Student: The target is ribonucleoside-diphosphate reductase from Pseudonocardiaceae, possibly just one domain.

Target sequence: MPQDVTDAAPVTPTRSRRRLPRVRSGYRLDVDIGGTEFGMTVNVDGDQRLGAVFLDHSKHGSFTHGLVATISELLSTALAYGMPVDEFVERFLHTRFDPCGLTSDPDIRWAASPMDYLARRIGKDFLPRQRQITLGITDANTAAVTA

Starting nanobody: EVQLVESGGGLVQAGDSLRLSCTASGRTFFIFAMAWFRQAPGKEREFVSVIKMVGGITDYADSVRGRFSISADSAKNTVYLQMNSLKPEDTAVYYCAVRVDRPSSQLYREKYLDHWGQGTQVTVSS

Computed backbone of the complex, before any changes:
Amino acid sequence: MPQDVTDAAPVTPTRSRRRLPRVRSGYRLDVDIGGTEFGMTVNVDGDQRLGAVFLDHSKHGSFTHGLVATISELLSTALAYGMPVDEFVERFLHTRFDPCGLTSDPDIRWAASPMDYLARRIGKDFLPRQRQITLGITDANTAAVTA
Amino acid sequence: EVQLVESGGGLVQAGDSLRLSCTASGRTFFIFAMAWFRQAPGKEREFVSVIKMVGGITDYADSVRGRFSISADSAKNTVYLQMNSLKPEDTAVYYCAVRVDRPSSQLYREKYLDHWGQGTQVTVSS
């Protein structure tokens, strides 16, 4: 940790990959989005901060499965290189593509796409309530009821 | 099986402070959140406070906001409730509860908590 401003190395923008422990911690859920089933896995580091996110589709070998797996690798790589969770959520929130519609998640009854759903789930779990309200993930009126 | 052990309850006078603690032990599990509820004599059990272990996000019932503070030590699977400026109406049995393995945004409702402690009595006299 530099404690002296004069010792800062301005030429070195350090881009290091954060490593998760070999034994991963976090949670997993299954969710139906517009009639299609997805799995979502969330890993956290030792400080309970978001470390990796995976979205999967159960039909191996399909075009859709391959794309979802590739996107999951890119998302987790971005987080490993330090993408702020706030920016992560904001970038993918409201993304629109099929499948979309009603979801089986009681906290997120509607999603514009699997990526919109993922952004909403991560935002609810990892962002402060005020930030969720600002982003439109949580209603200010329902937030008062949850208190 | 998950077991929750509360401690720190007692008899105090109005205006005093107390600190409750609750430790979760048992089988390997991911603790998503830990919460405090309370039940006064003749009343239904009510939400007090919750902390989501991911990110340390906290929330409070309006009746305690500003007076109570929840915190956690994730390494010890322990949650604390600092109760300041206690009032006679805070008299209740305080229950610790935990949500494991799956997220929820509705942890102010009892049915979304998976395991419960036996409670610790807090009595606030005038």

Tutor: Every structure and effect here comes from comparing computed models, not from measurement.

Student: Numbering each chain sequentially, what does S105D+Q106R do in the binder's CDR3?

Tutor: The modelled interface improves. Binder D105 keeps its backbone hydrogen bond to target D107 and adds salt bridges to target R121 and K124. Binder R106 replaces a hydrogen bond to target D107 with a salt bridge and bonds to target P106's backbone. These pairings probably outweigh placing an acid near target D107 and D125. This becomes the baseline.

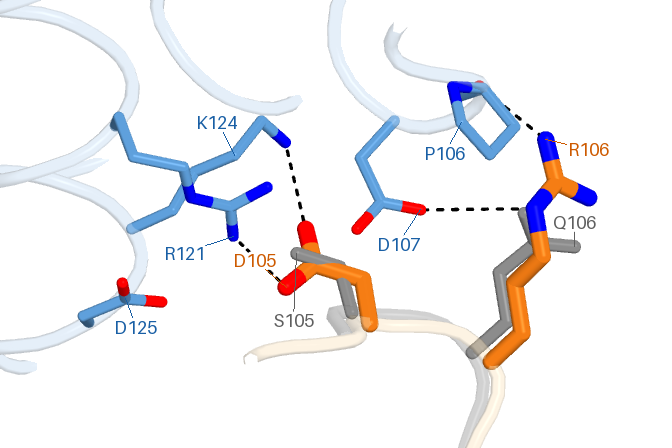
S105D+Q106R near target D107, R121 and K124, with old side chains gray, new ones orange and target residues blue. Dashes in these pictures mark polar contacts in a single prediction; some don't hold up in repeat predictions, and the text doesn't count them.

Student: What about I57P+P103I?

Tutor: A large predicted loss, with no reliable binding arrangement. In the baseline, CDR2's I57 rests against target D125, F126 and L127, and CDR3's P103 against target Y27, L29 and R121. Moving prolines may reshape both loops.

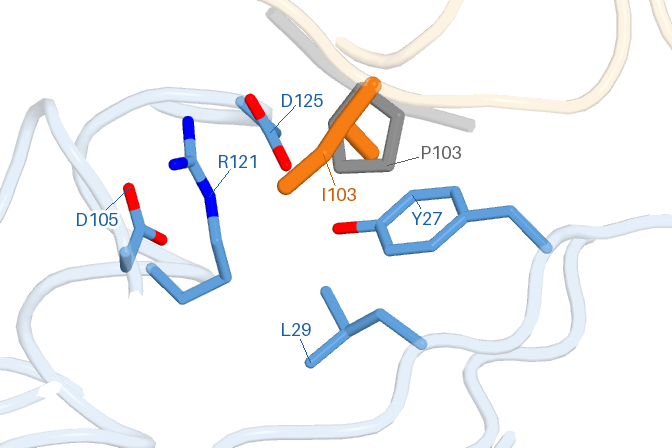
P103I beside target Y27, L29 and R121.

Student: And M53L+D59V+P103M?

Tutor: The modelled interface deteriorates sharply, and the binder's placement becomes uncertain. Binder M53 and D59 only graze the target, so losing the snug proline is a plausible, unisolated cause.

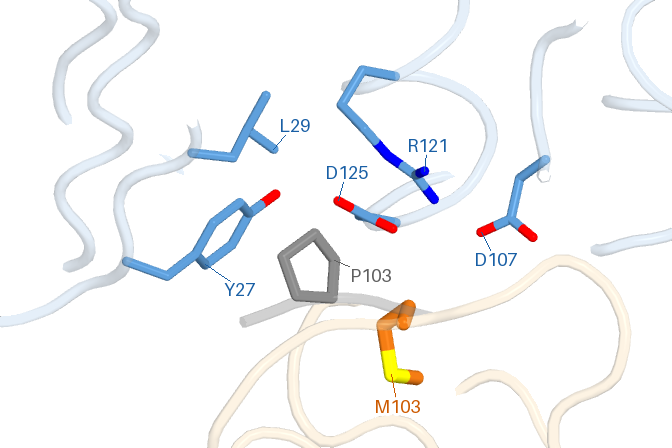
P103M overlaid on the baseline pose, near target Y27, L29 and R121.

Student: How does F30Q+G55L+I57R+R102Y fare?

Tutor: It brings a large predicted loss and no dependable pose. CDR1's F30 normally lies on target G26, Y27 and V44, and binder I57 on target F126 and L127. Polar replacements may suit these greasy patches poorly.

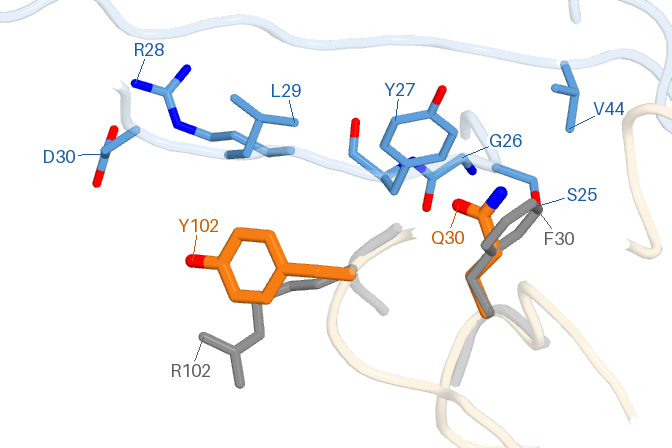
R102Y and F30Q overlaid on the baseline pose, near target Y27, R28 and V44.

Student: Next is T28D+G56S+R99K.

Tutor: That gives a predicted gain and a new baseline. Binder positions 28 and 99 make no lasting contact, and S56 merely brushes target D47. Nearby, binder V54 gains packing on target Y27, and binder G55 a backbone hydrogen bond with target Q48, so the benefit may be indirect.

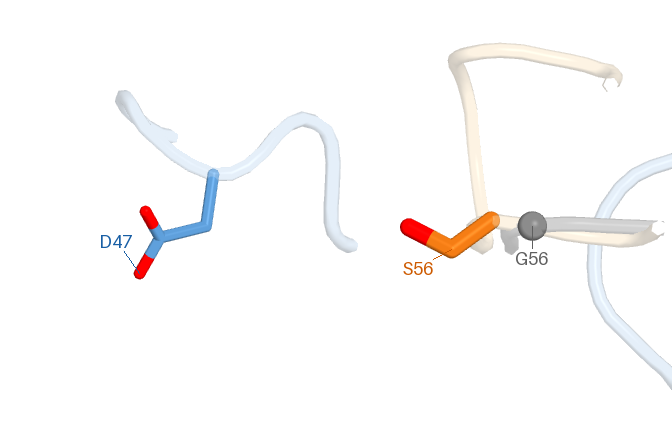
G56S beside target D47.

Student: What happens with P103A+Y108F+R109A?

Tutor: The modelled interface deteriorates badly. Binder A103 still meets target Y27 and L29 but no longer R121, while binder F108 loses the tyrosine's packing on target V145 and T146. CDR2 contacts slip too. New salt bridges to target D30 and D125 apparently cannot compensate.

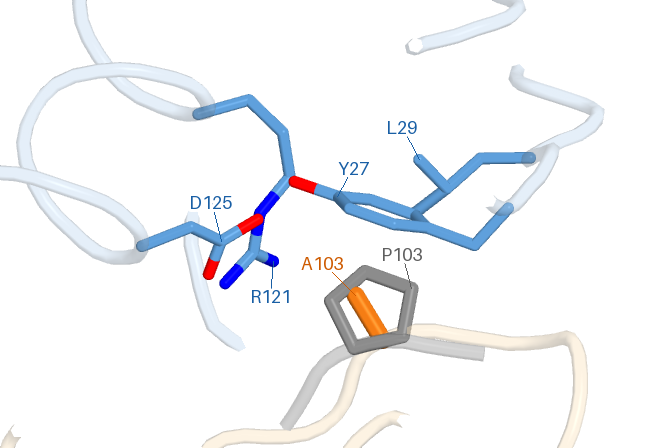
P103A near target Y27, L29 and R121.

Student: And G55S+D101N+R102S+R109L?

Tutor: The modelled interface improves, so all four carry forward. Binder S55 trades glycine's bond with target Q48 for a hydrogen bond to target D125's backbone and packing on target F126. The three CDR3 positions touch the target little or not at all. Serine is the visible contributor, but cannot take sole credit.

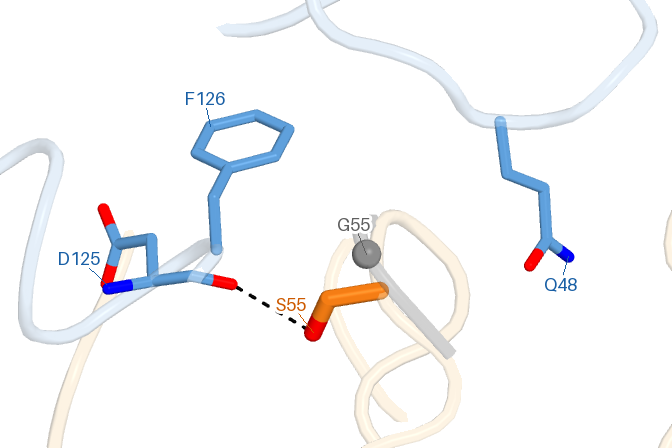
G55S among target Q48, D125 and F126.

Student: How about S56R+D105T+R106K?

Tutor: The predicted loss is large, and no pose is trustworthy. Threonine cannot form binder D105's salt bridges to target R121 and K124. Lysine keeps the charge at binder 106, but may not reproduce arginine's hydrogen bonding.

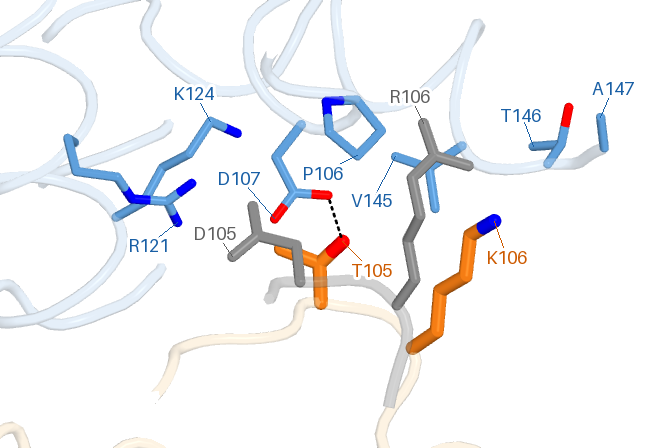
D105T+R106K near target P106, D107, R121 and K124.

Student: What does S55F+D59T+S102K+D105S give?

Tutor: Another large predicted loss, without a settled placement. The binder again gives up its acid at 105, and phenylalanine may crowd the spot where S55 meets target D125 and F126.

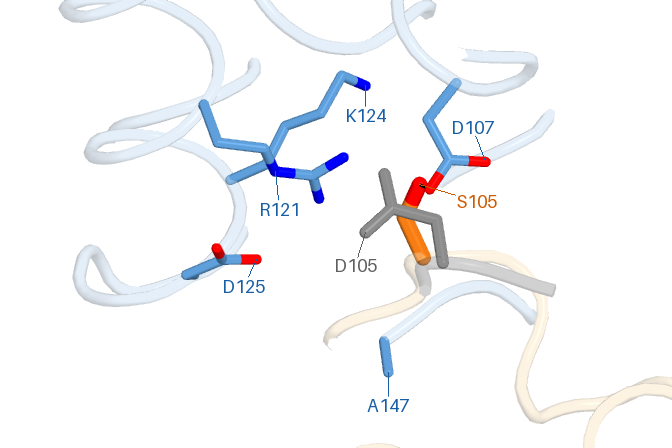
D105S near target D107, R121 and K124.

Student: And F30P+S55L+D105P+R106N?

Tutor: The modelled interface deteriorates severely, leaving no credible pose. The binder's aromatic contact with target Y27, its small serine beside target F126 and both CDR3 charges go together, so blame cannot be divided.

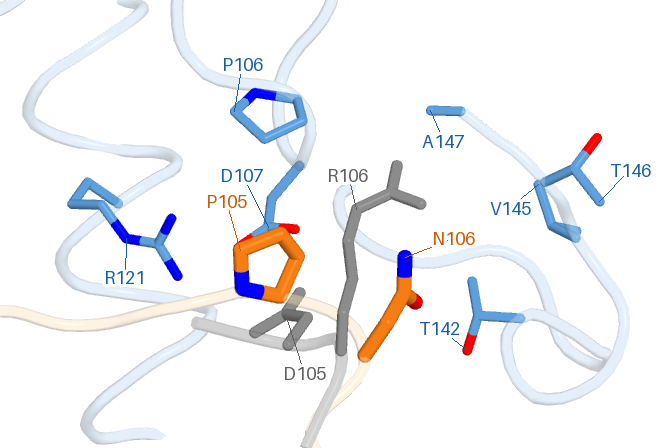
D105P+R106N overlaid on the baseline pose, near target P106, D107 and R121.

Student: What follows from F30N+S102A+S104G?

Tutor: A large predicted loss. The binder shifts, and N30 keeps none of phenylalanine's packing on target S25, G26, Y27 and V44. Binder D105 also loses its salt bridge to target R121. The ring may act as an anchor, though glycine could also loosen CDR3.

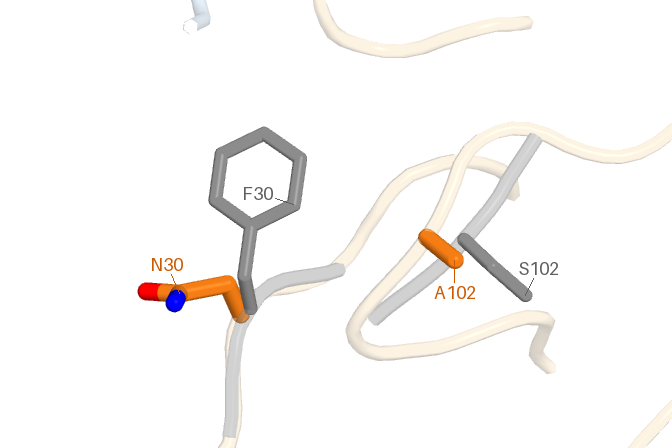
F30N and S102A, with the old binder overlaid on the new pose and no target residue close enough to draw.

Student: How does S55G+D105S+R106L compare?

Tutor: The modelled interface deteriorates greatly. Binder G55 returns to target Q48, and binder S105 hydrogen-bonds to target D107, but L106 hardly reaches that residue. The salt bridges from both CDR3 positions disappear, which probably explains much of the drop.

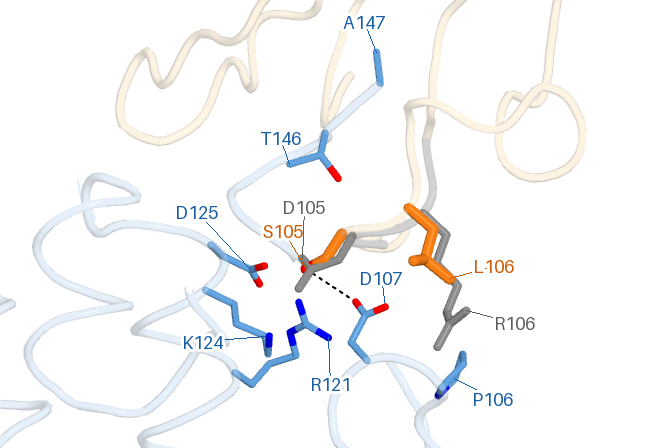
D105S+R106L near target D107, R121 and K124.

Student: And I57S+R106G?

Tutor: This candidate shows a large predicted loss and cannot be placed reliably. The mutations remove the isoleucine covering target F126 and L127 and the arginine paired with target D107. Either could matter.

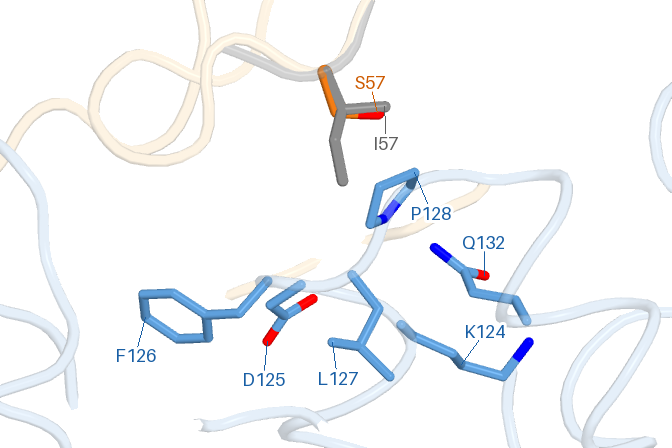
I57S overlaid on the baseline pose, near target F126 and L127.

Student: What about S55W+D59Y+P103R?

Tutor: The modelled interface deteriorates steeply, with no convincing pose. Tryptophan may be too big beside target F126, and arginine at binder 103 would bring positive charge next to target R121, where proline fits compactly.

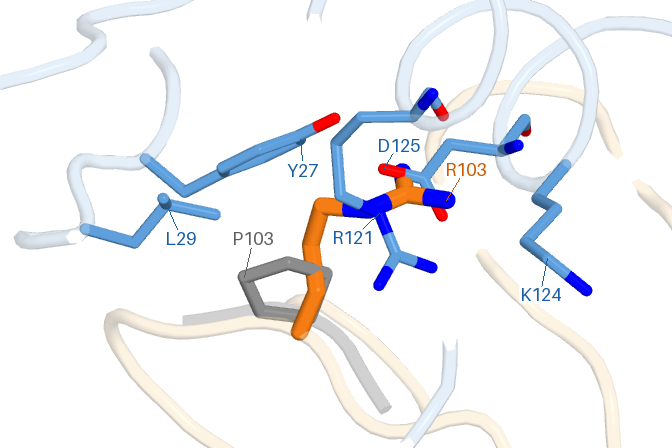
P103R overlaid on the baseline pose, near target Y27, L29 and R121.

Student: Then S55G+S56G+D105S?

Tutor: A predicted loss, though a moderate one. Binder G55 gives up packing on target F126, and binder S105 offers hydrogen bonds to target D107 and R121 instead of salt bridges. The drop is smaller than with S55G+D105S+R106L, suggesting that binder R106 helps, although position 56 differs too.

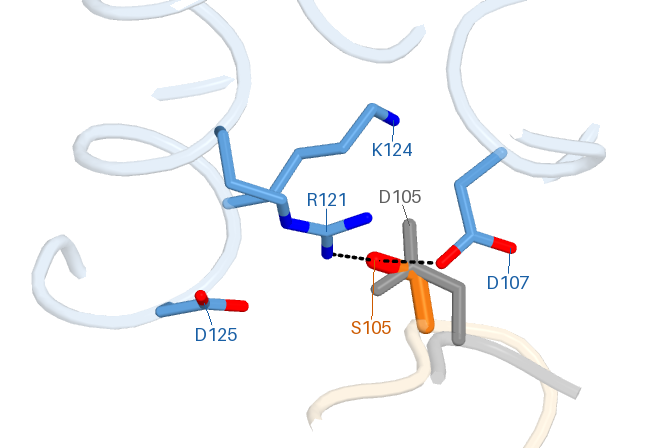
D105S beside target D107, R121 and K124.

Student: What does F32Y+V54P+Y108I do?

Tutor: It yields a predicted gain and becomes the baseline. The pose shifts. In CDR1, Y32 no longer packs on target Y27 but hydrogen-bonds to target D125, as phenylalanine's side chain cannot. Binder P54 keeps valine's packing on target F126. Binder I108 packs on target V145 and T146 and forms a backbone bond with the latter, while binder V50 and K52 also engage that tail. The gain may be shared.

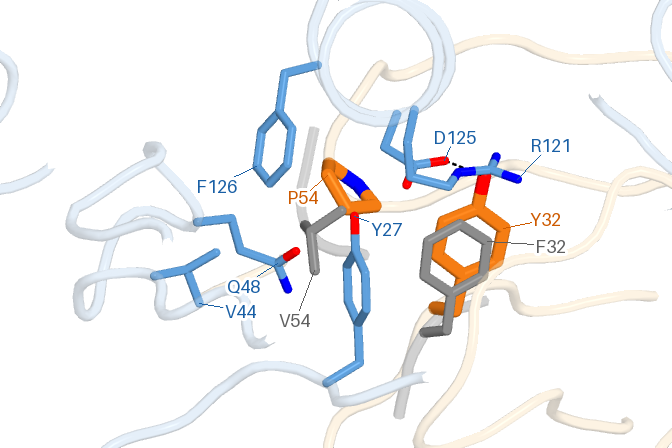
V54P and F32Y near target Y27, D125 and F126.

Student: And S55V+R106W?

Tutor: The modelled interface deteriorates heavily, and the pose becomes unreliable. Branched valine may disturb binder S55's backbone bond with target D125. Binder R106 now only skims the target, but tryptophan could still crowd its surroundings.

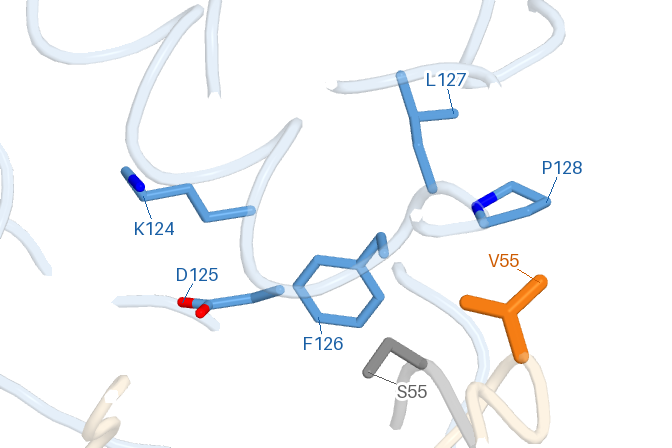
S55V near target D125 and F126.

Student: Which design comes out best overall?

Tutor: The one combining S105D+Q106R, T28D+G56S+R99K, G55S+D101N+R102S+R109L and F32Y+V54P+Y108I. It is a large predicted gain over the start, with a confidently modelled interface.

Final sequence: EVQLVESGGGLVQAGDSLRLSCTASGRDFFIYAMAWFRQAPGKEREFVSVIKMPSSITDYADSVRGRFSISADSAKNTVYLQMNSLKPEDTAVYYCAVKVNSPSDRLILEKYLDHWGQGTQVTVSS

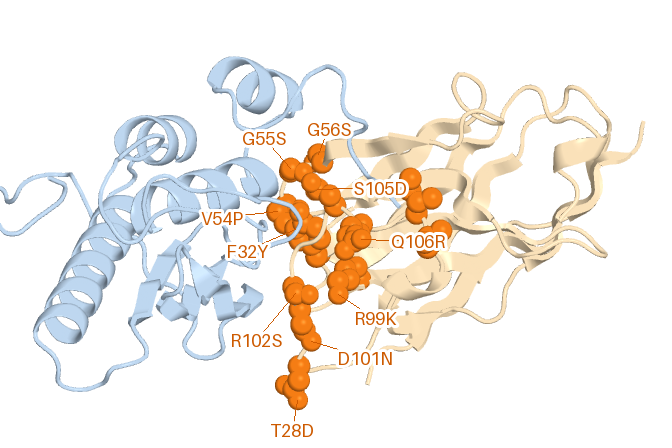
The final complex, with the target pale blue, the binder pale orange and side chains that differ from the start as orange spheres.

Student: So what does this target want from a binder?

Tutor: The predictions favor nonpolar cover for the target's strands: an aromatic ring at binder 30 against target Y27 and V44, and proline at binder 103 against target Y27, L29 and R121. Around target D125 and F126, they favor the binder's hydrogen-bonding Y32, compact P54 and small S55, with hydrophobic I57 alongside.

They also favor an acid at binder 105, paired with target K124, and keeping arginine at 106, although its salt bridge fades in the final pose. The target's tail, A144 to A147, takes hydrophobic packing from binder V50, L107, I108, L109 and Y112, and its backbone accepts or exchanges hydrogen bonds with binder K52, D59 and CDR3.

Avoid anything larger than serine at binder 55, replacing F30, I57 or P103, and removing the charges at 105 and 106. Every candidate doing so shows a predicted loss, but each carries several mutations, so these preferences remain inferences.